# Design review: a nanobody against Modifier of suppressor tRNAs

The target is Modifier of suppressor tRNAs, and the sequence used here may be one domain of it. The site is built mainly from strands, with neighbouring loops and helices, and mixes hydrophobic side chains with several aspartates.

Target sequence: MKFIDFDISKAKELFVRNEVYDIMLHNGTVQEDVVLFSFDGENLETIYKFSNLDGDFWETSAVKMYRIKKEH

Starting nanobody (VHH) sequence: EVQLVESGGGLVQPGGSLRLSCAASGFTVSDALMSWVRQAPGKGLEWIGTISLKGKTNYNPSLKSLVTISRDNSKNTLYLQMNSLRAEDTATYYCAAIVFYRGGGYLTAERYWGQGTTVTVSS

Computed backbone of the complex, before any changes:
């Protein structure tokens, strides 16, 4: 499955899809088996972060590309 | 059927400590990313922390000195220890899980929430 460009405008869609993703960071590394968390930030703004099974977290600003894991 | 049931909330004095429990059924807690989240009256959801499948914890930096997340796999239960409680810690505390399932050579995930337990910090 090819990687697709990620930007913050896609975060809500990816969270709602509730899939397991792989992400490619801007530094070129790939992190496999990540999911999105969401929570409310200041002024009830929704904030999204990616997490893997090991408990590593990435801000959405670190993510360059993504793919849906189960479609491989 | 997956269930998450929080308990241990109640009234506590400022400066006090409290341990909340989240009993899980329908999945094994070590197959999930487990989180504590809280909502103070009139506020949004505030992430407290997450424990990974292998036991690594991550905390909201503003709360990390006051809270500890742990689990007891033999009881299939997640815990939140809170210390030095303040009035602003008054909230409903929720347990949340992202449960991973393997099949067909890949992972899928499902999200679950408990009903919450209320903590009131007051004199």
């Amino acid at each position: 499955m090819k990687f697709i460009d990620f930007d913050i405008s896609k975060a809500k869609e990816l969270f709602v899809r509730n899939e397991v993703y792989d992400i490619m960071l801007h530094n070129g590394t790939v992190q496999e088996d990540v999911v999105l968390f969401s929570f409310d930030g200041e002024n009830l703004e929704t904030i999204y972060k990616f997490s893997n099974l090991d408990g590593d977290f990435w801000e959405t600003s670190a993510v360059k590309m993504y793919r849906i894991k189960k479609e491989h | 059927e997956v269930q998450l049931v929080e308990s241990g909330g109640g009234l506590v004095q400022p400066g006090g400590s409290l341990r909340l429990s989240c009993a899980a059924s329908g999945f094994t807690v070590s197959d999930a990313l487990m989180s504590w989240v809280r909502q103070a009256p009139g506020k949004g959801l505030e992430w407290i922390g997450t424990i990974s499948l292998k036991g690594k914890t991550n905390y909201n930096p503003s709360l990390k000195s006051l809270v500890t997340i742990s689990r007891d796999n033999s009881k299939n239960t997640l815990y939140l220890q809170m210390n030095s409680l303040r009035a602003e810690d008054t909230a409903t505390y929720y347990c949340a899980a992202i449960v991973f399932y393997r099949g067909g050579g890949y992972l899928t995930a499902e999200r679950y929430w408990g009903q919450g337990t209320t903590v009131t910090v007051s004199s």

All structures and binding outcomes here are computational predictions, not measurements. Numbering is sequential along each chain and follows no antibody scheme.

In the starting model, the binder's CDR2 lies along target residues Leu53 to Phe57, and its CDR1 meets target Phe37 and Leu53. CDR3 covers target Val35 and reaches Phe15 and Lys70, while the framework meets target Phe39 and Asp40. Both chains start with a leucine at position 53. Each variant is made from the current lead, initially the starting design, and is carried forward only if it is predicted to bind better.

## Leu53Pro

With Leu53Pro in CDR2, the binder is predicted to be looser than the current lead. The original leucine packs against target Leu53, and their backbones share a hydrogen bond. Proline, which has no amide hydrogen, keeps the packing but loses the bond. Binder Tyr106 also leaves target Lys70, and either loss may contribute.

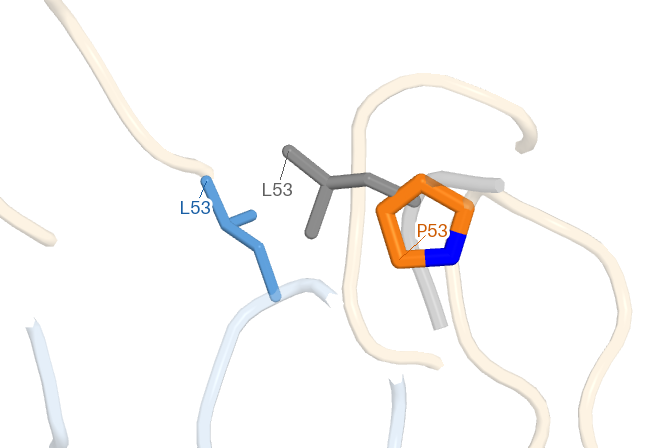
Leu53Pro beside target Leu53, with the old side chain in gray, the new one in orange and the target in blue. Each close-up shows one of several predicted models, with close polar atoms joined by dashes; the text counts only contacts that most of the models share.

## Leu53Val

The complex formed with the Leu53Val binder is expected to be looser than with the current lead. Valine preserves both the packing and the backbone hydrogen bond with target Leu53, so the contacts do not explain the decline.

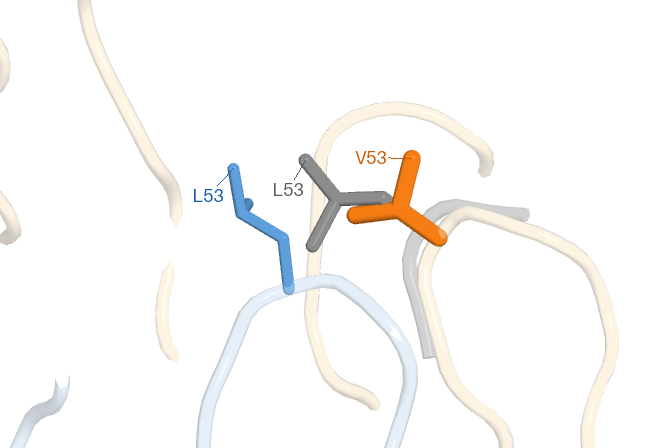
Leu53Val beside target Leu53.

## Tyr106Asn and Ala109Leu

Judged against the current lead, the variant with Tyr106Asn and Ala109Leu in CDR3 has about the same predicted hold. Leucine settles against target Asn18, Val20 and Val35, which alanine only grazes. Asparagine gives up most of the tyrosine's contact with target Lys70, and binder Ile98 comes off target Val35. The gains and losses may cancel, and neither replacement is kept.

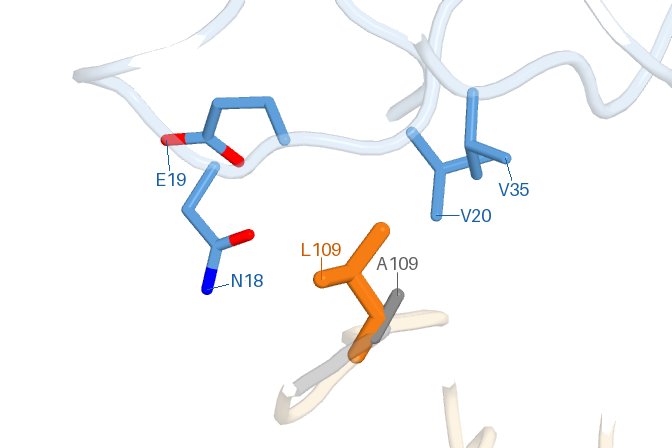
Ala109Leu with target Asn18, Glu19, Val20 and Val35.

## Leu107Gln

Leu107Gln gives a binder predicted to be far looser than the current lead. This CDR3 leucine rests against target Asp33 and Leu53, whereas the variant cannot be placed reliably on the target. A polar amide is plausibly a poor substitute for a hydrocarbon next to the target's leucine.

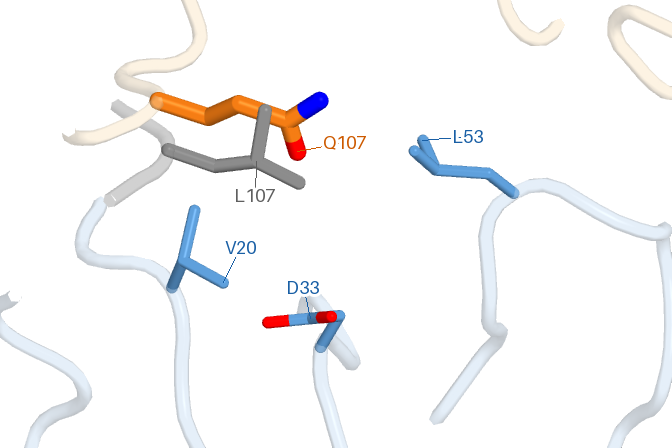
Leu107Gln with target Val20, Asp33 and Leu53.

## Ser35Pro and Phe100Tyr

The complex bearing Ser35Pro and Phe100Tyr is modelled as looser than that of the current lead. Binder Ser35 in CDR1 only brushes target Phe37, while Phe100 in CDR3 lies against target Val35 and Leu53. The variant's binding geometry is uncertain. Proline could disturb the backbone, or the added hydroxyl could be unwelcome on a nonpolar patch, and the two effects cannot be separated.

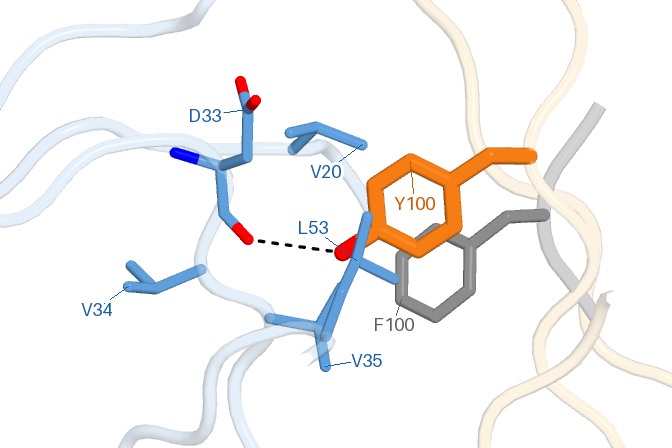
Phe100Tyr with target Val20, Asp33, Val34, Val35 and Leu53.

## Leu33His

Compared with the current lead, the Leu33His variant has a firmer predicted hold, and it becomes the new lead. Histidine at this CDR1 position retains the leucine's packing against target Phe37 and Leu53 and adds a hydrogen bond to the backbone of target Asn52. Its ring seems suited to a spot where nonpolar side chains border an available backbone group.

CDR2 adjusts as well. Binder Lys54 now leans on target Leu53 and Asp54, while binder Ser52 stops packing against Asp54 and binder Leu53 loses its backbone hydrogen bond.

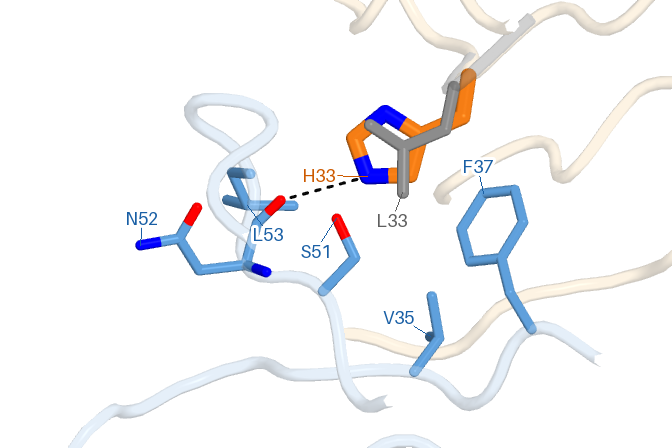
Leu33His with target Val35, Phe37, Ser51, Asn52 and Leu53.

## Arg111Lys

With Arg111Lys in CDR3, predicted binding is far looser than for the current lead. Arginine packs against target Phe15 and Asn18, and forms hydrogen bonds with Asn18 and the backbone of target Leu36. Lysine keeps all of this except the bond to Asn18. Farther away, binder Ser52 loses its bond to the backbone of target Asp54, although the framework gains some packing. Since the charge is unchanged, arginine's value probably lies in a guanidinium group that can serve several partners at once.

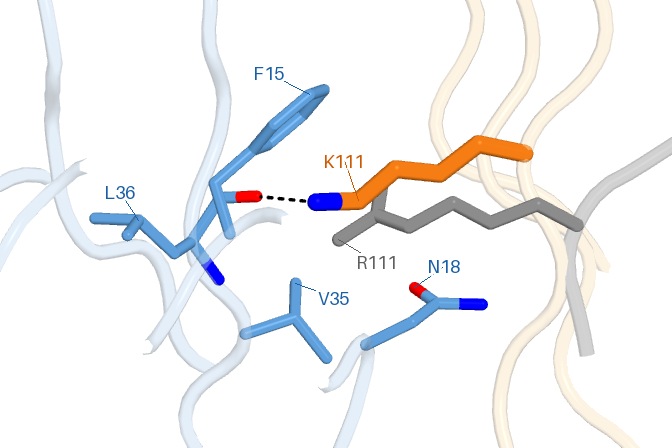
Arg111Lys with target Phe15, Asn18, Val35 and Leu36.

## Ser52Thr and Tyr106Val

With Ser52Thr and Tyr106Val, the complex is expected to be much looser than with the current lead. Threonine trades the serine's hydrogen bond to the backbone of target Asp54 for packing against target Gly55 and Phe57. Valine loses the tyrosine's contact with target Lys70 and finds no lasting partner.

Among other shifts, binder Asn58 loses its bond to target Gly55, while binder His33 and Trp47 gain bonds to target Ser51 and Asp40, respectively. The extra methyl group may displace CDR2, but either replacement could be responsible.

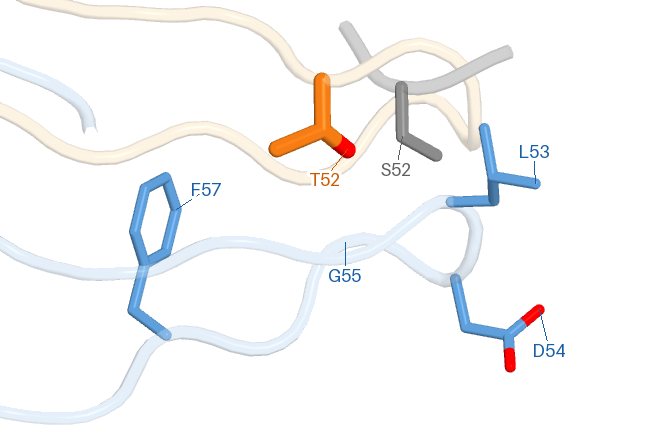
Ser52Thr with target Leu53, Asp54, Gly55 and Phe57.

## Asn58Lys and Tyr106Pro

Against the current lead, the variant with Asn58Lys and Tyr106Pro has a far looser computed hold. In CDR2, lysine stays against target Phe57 but lacks the asparagine's hydrogen bond to the backbone of target Gly55. Proline maintains contact with target Lys70. Binder Ser52 also loses its bond to target Asp54, while binder Leu45 and Arg111 gain bonds elsewhere. Weakened CDR2 hydrogen bonding is a plausible cause, though this pair does not isolate it.

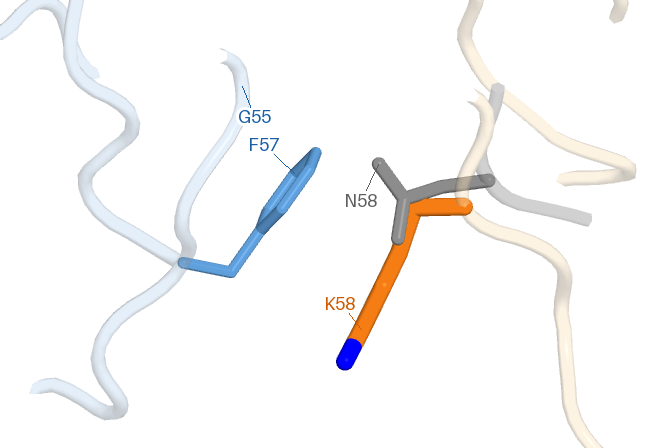
Asn58Lys with target Gly55 and Phe57.

## His33Tyr

His33Tyr is predicted to leave the binder far looser than the current lead. Histidine fits against target Phe37 and Leu53 while bonding to the backbone of target Asn52, and no dependable arrangement emerges for tyrosine. An aromatic ring alone seems insufficient, perhaps because tyrosine is longer and puts its polar group elsewhere.

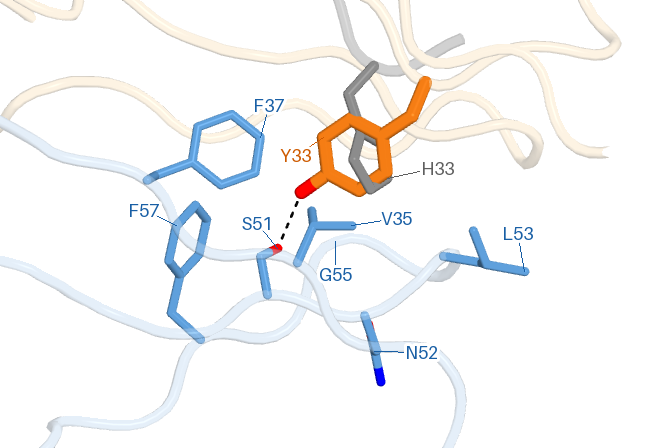
His33Tyr with nearby target residues, including Phe37, Asn52 and Leu53.

## Leu53Gln and Phe100Glu

The complex carrying Leu53Gln and Phe100Glu is modelled as far looser than that of the current lead. Both original side chains touch target Leu53, and the phenylalanine also covers target Val35. The variant has no trustworthy bound structure. Both replacements bring polar groups to a hydrophobic surface, and glutamate may also be repelled by target Asp33, but their separate costs are unknown.

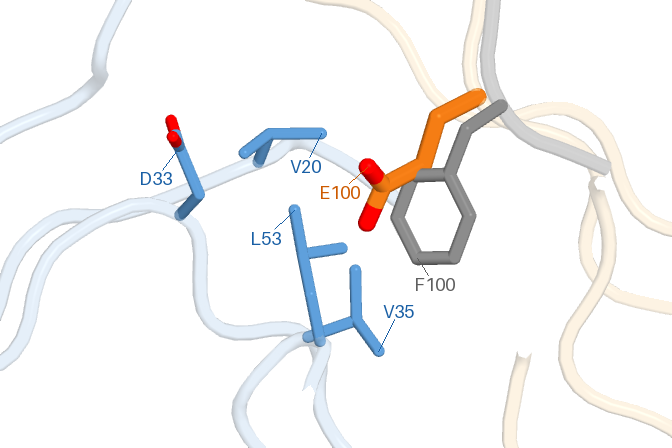
Phe100Glu, laid onto the earlier design's pose, with target Val20, Asp33, Val35 and Leu53.

## Leu53Pro and Tyr106Pro

Relative to the current lead, the variant combining Leu53Pro and Tyr106Pro has a firmer predicted hold, so both prolines join His33 in the lead. Binder Pro53 keeps the packing against target Leu53, and Pro106 touches target Lys69 as well as Lys70. Binder Ser52 and the backbone of binder Lys54 gain hydrogen bonds to the backbone of target Leu53, although binder His33 and Leu107 no longer pack against that residue.

Each proline appears earlier in a variant predicted to be looser, so context seems to matter. With His33 present, the backbone bond at binder position 53 is already gone, and proline may now stiffen the loop at little cost. Neither proline can be given the credit alone.

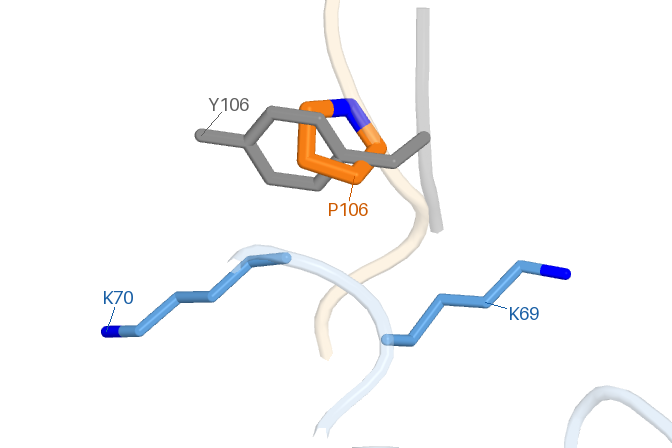
Tyr106Pro with target Lys69 and Lys70.

## Ser35Asp and Ser52Asn

Ser35Asp with Ser52Asn gives a binder expected to be far looser than the current lead. In the lead, binder Ser52 bonds to the backbones of target Leu53 and Asp54, and binder Ser35 scarcely reaches target Phe37. The variant's placement is too uncertain to show new contacts. Asparagine may be too large for the serine's niche, and aspartate may bring an unpaired charge near the phenyl ring.

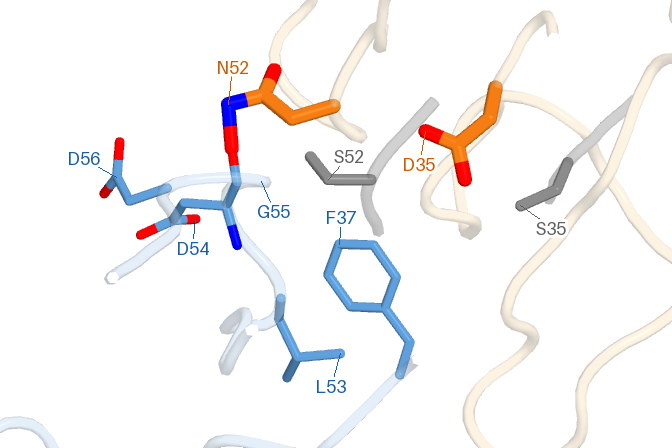
Ser52Asn and Ser35Asp with target Phe37, Leu53, Asp54, Gly55 and Asp56.

## Asn58Tyr

The Asn58Tyr complex is predicted to be much looser than that of the current lead. Asparagine bonds to the backbone of target Gly55 while resting against Phe57, and the tyrosine variant finds no convincing fit. As with lysine here, a longer side chain probably cannot reproduce that close hydrogen bond.

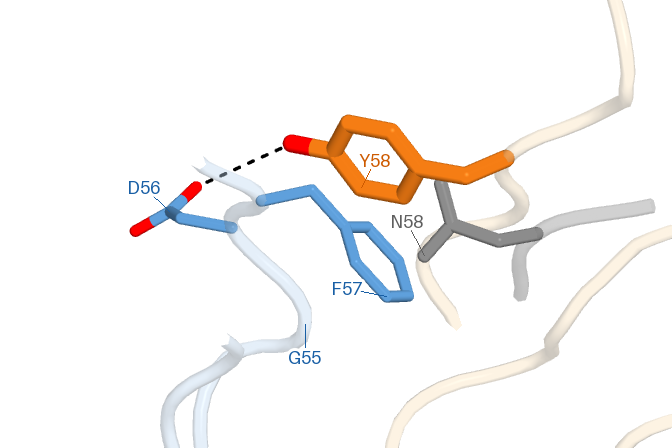
Asn58Tyr with target Gly55, Asp56 and Phe57.

## Thr50Ser

Judged against the current lead, the Thr50Ser variant's computed hold is about the same, and threonine stays. Both side chains at this CDR2 position pack against target Phe37, which suggests that the methyl group contributes little.

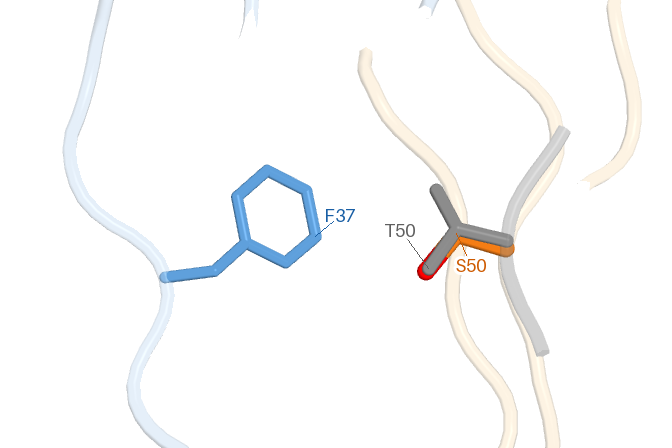
Thr50Ser beside target Phe37.

## His33Leu

His33Leu, a return to the starting residue, is predicted to make the binder far looser than the current lead. Leucine still meets target Phe37 but cannot bond to the backbone of target Asn52. The bonds from binder Ser52 and Lys54 to the backbone of target Leu53 also disappear. This single reversal supports a role for histidine both in its own hydrogen bond and in positioning CDR2.

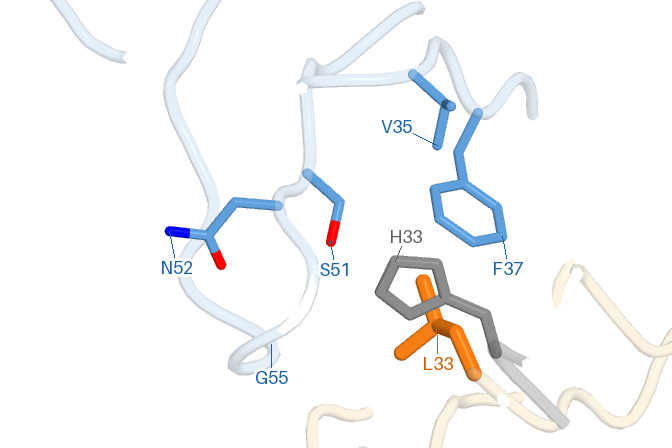
His33Leu with target Val35, Phe37, Ser51, Asn52 and Gly55.

## Pro53Phe

The complex with Pro53Phe is expected to be far looser than with the current lead. Proline sits against target Leu53, while the variant yields no reliable model of binding. Hydrophobicity alone appears insufficient here: phenylalanine may crowd the contact or release a loop shape that proline holds.

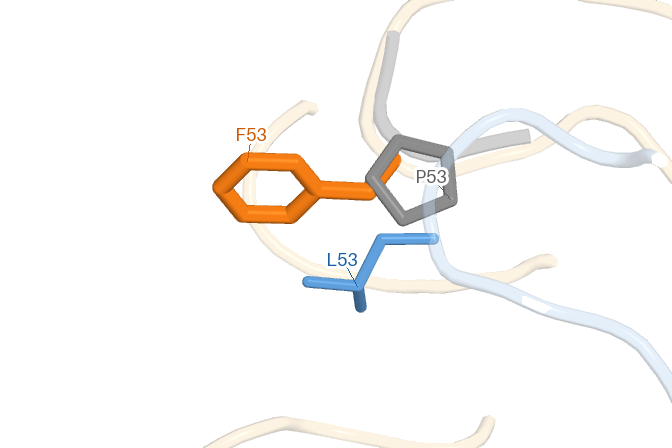
Pro53Phe beside target Leu53.

## The final design: Leu33His, Leu53Pro and Tyr106Pro

The best design carries Leu33His, Leu53Pro and Tyr106Pro. It is predicted to bind far better than the starting nanobody, and its interface is modelled with confidence.

Final sequence: EVQLVESGGGLVQPGGSLRLSCAASGFTVSDAHMSWVRQAPGKGLEWIGTISPKGKTNYNPSLKSLVTISRDNSKNTLYLQMNSLRAEDTATYYCAAIVFYRGGGPLTAERYWGQGTTVTVSS

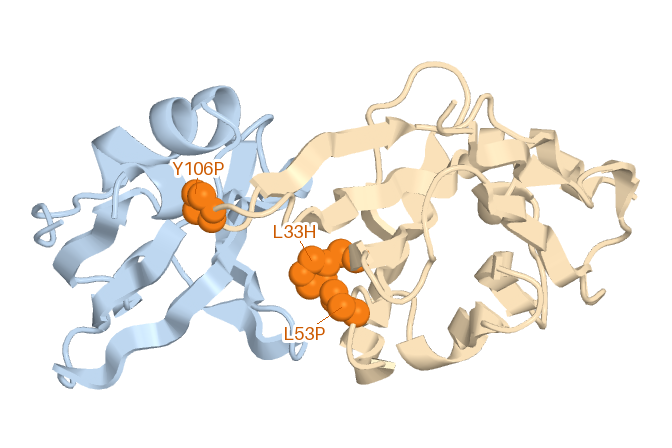
The whole final complex, with the target in pale blue, the binder in pale orange and the side chains that differ from the start as orange spheres.

## What this target wants from a binder

The predictions favor compact polar side chains that hydrogen-bond to the target backbone from Asn52 to Gly55, supplied here by binder His33, Ser52 and Asn58. Every variant with a bulkier residue than these at those positions fares much worse. Alongside them, binder Lys54 and Lys56 form salt bridges with target Asp54 and Asp56, and framework Leu45 and Trp47 meet target Asp40 and Phe39, though none of these is tested by replacement.

In CDR3, the predictions favor hydrophobic residues at binder positions 100 and 107, with Phe100 and the untested Ile98 covering target Val20, Val35, Phe37 and Leu53. They also favor arginine at binder position 111, bridging target Asn18 and the Leu36 backbone. Prolines at binder positions 53 and 106 are favored as a pair in the presence of His33, while position 50 accepts serine or threonine.

The changes to avoid, on these predictions, are added bulk at the hydrogen-bonding positions, leucine at binder position 33, phenylalanine at 53 and lysine at 111. Polar replacements at binder positions 53, 100 and 107 also look unfavorable, although only the one at 107 is tested alone.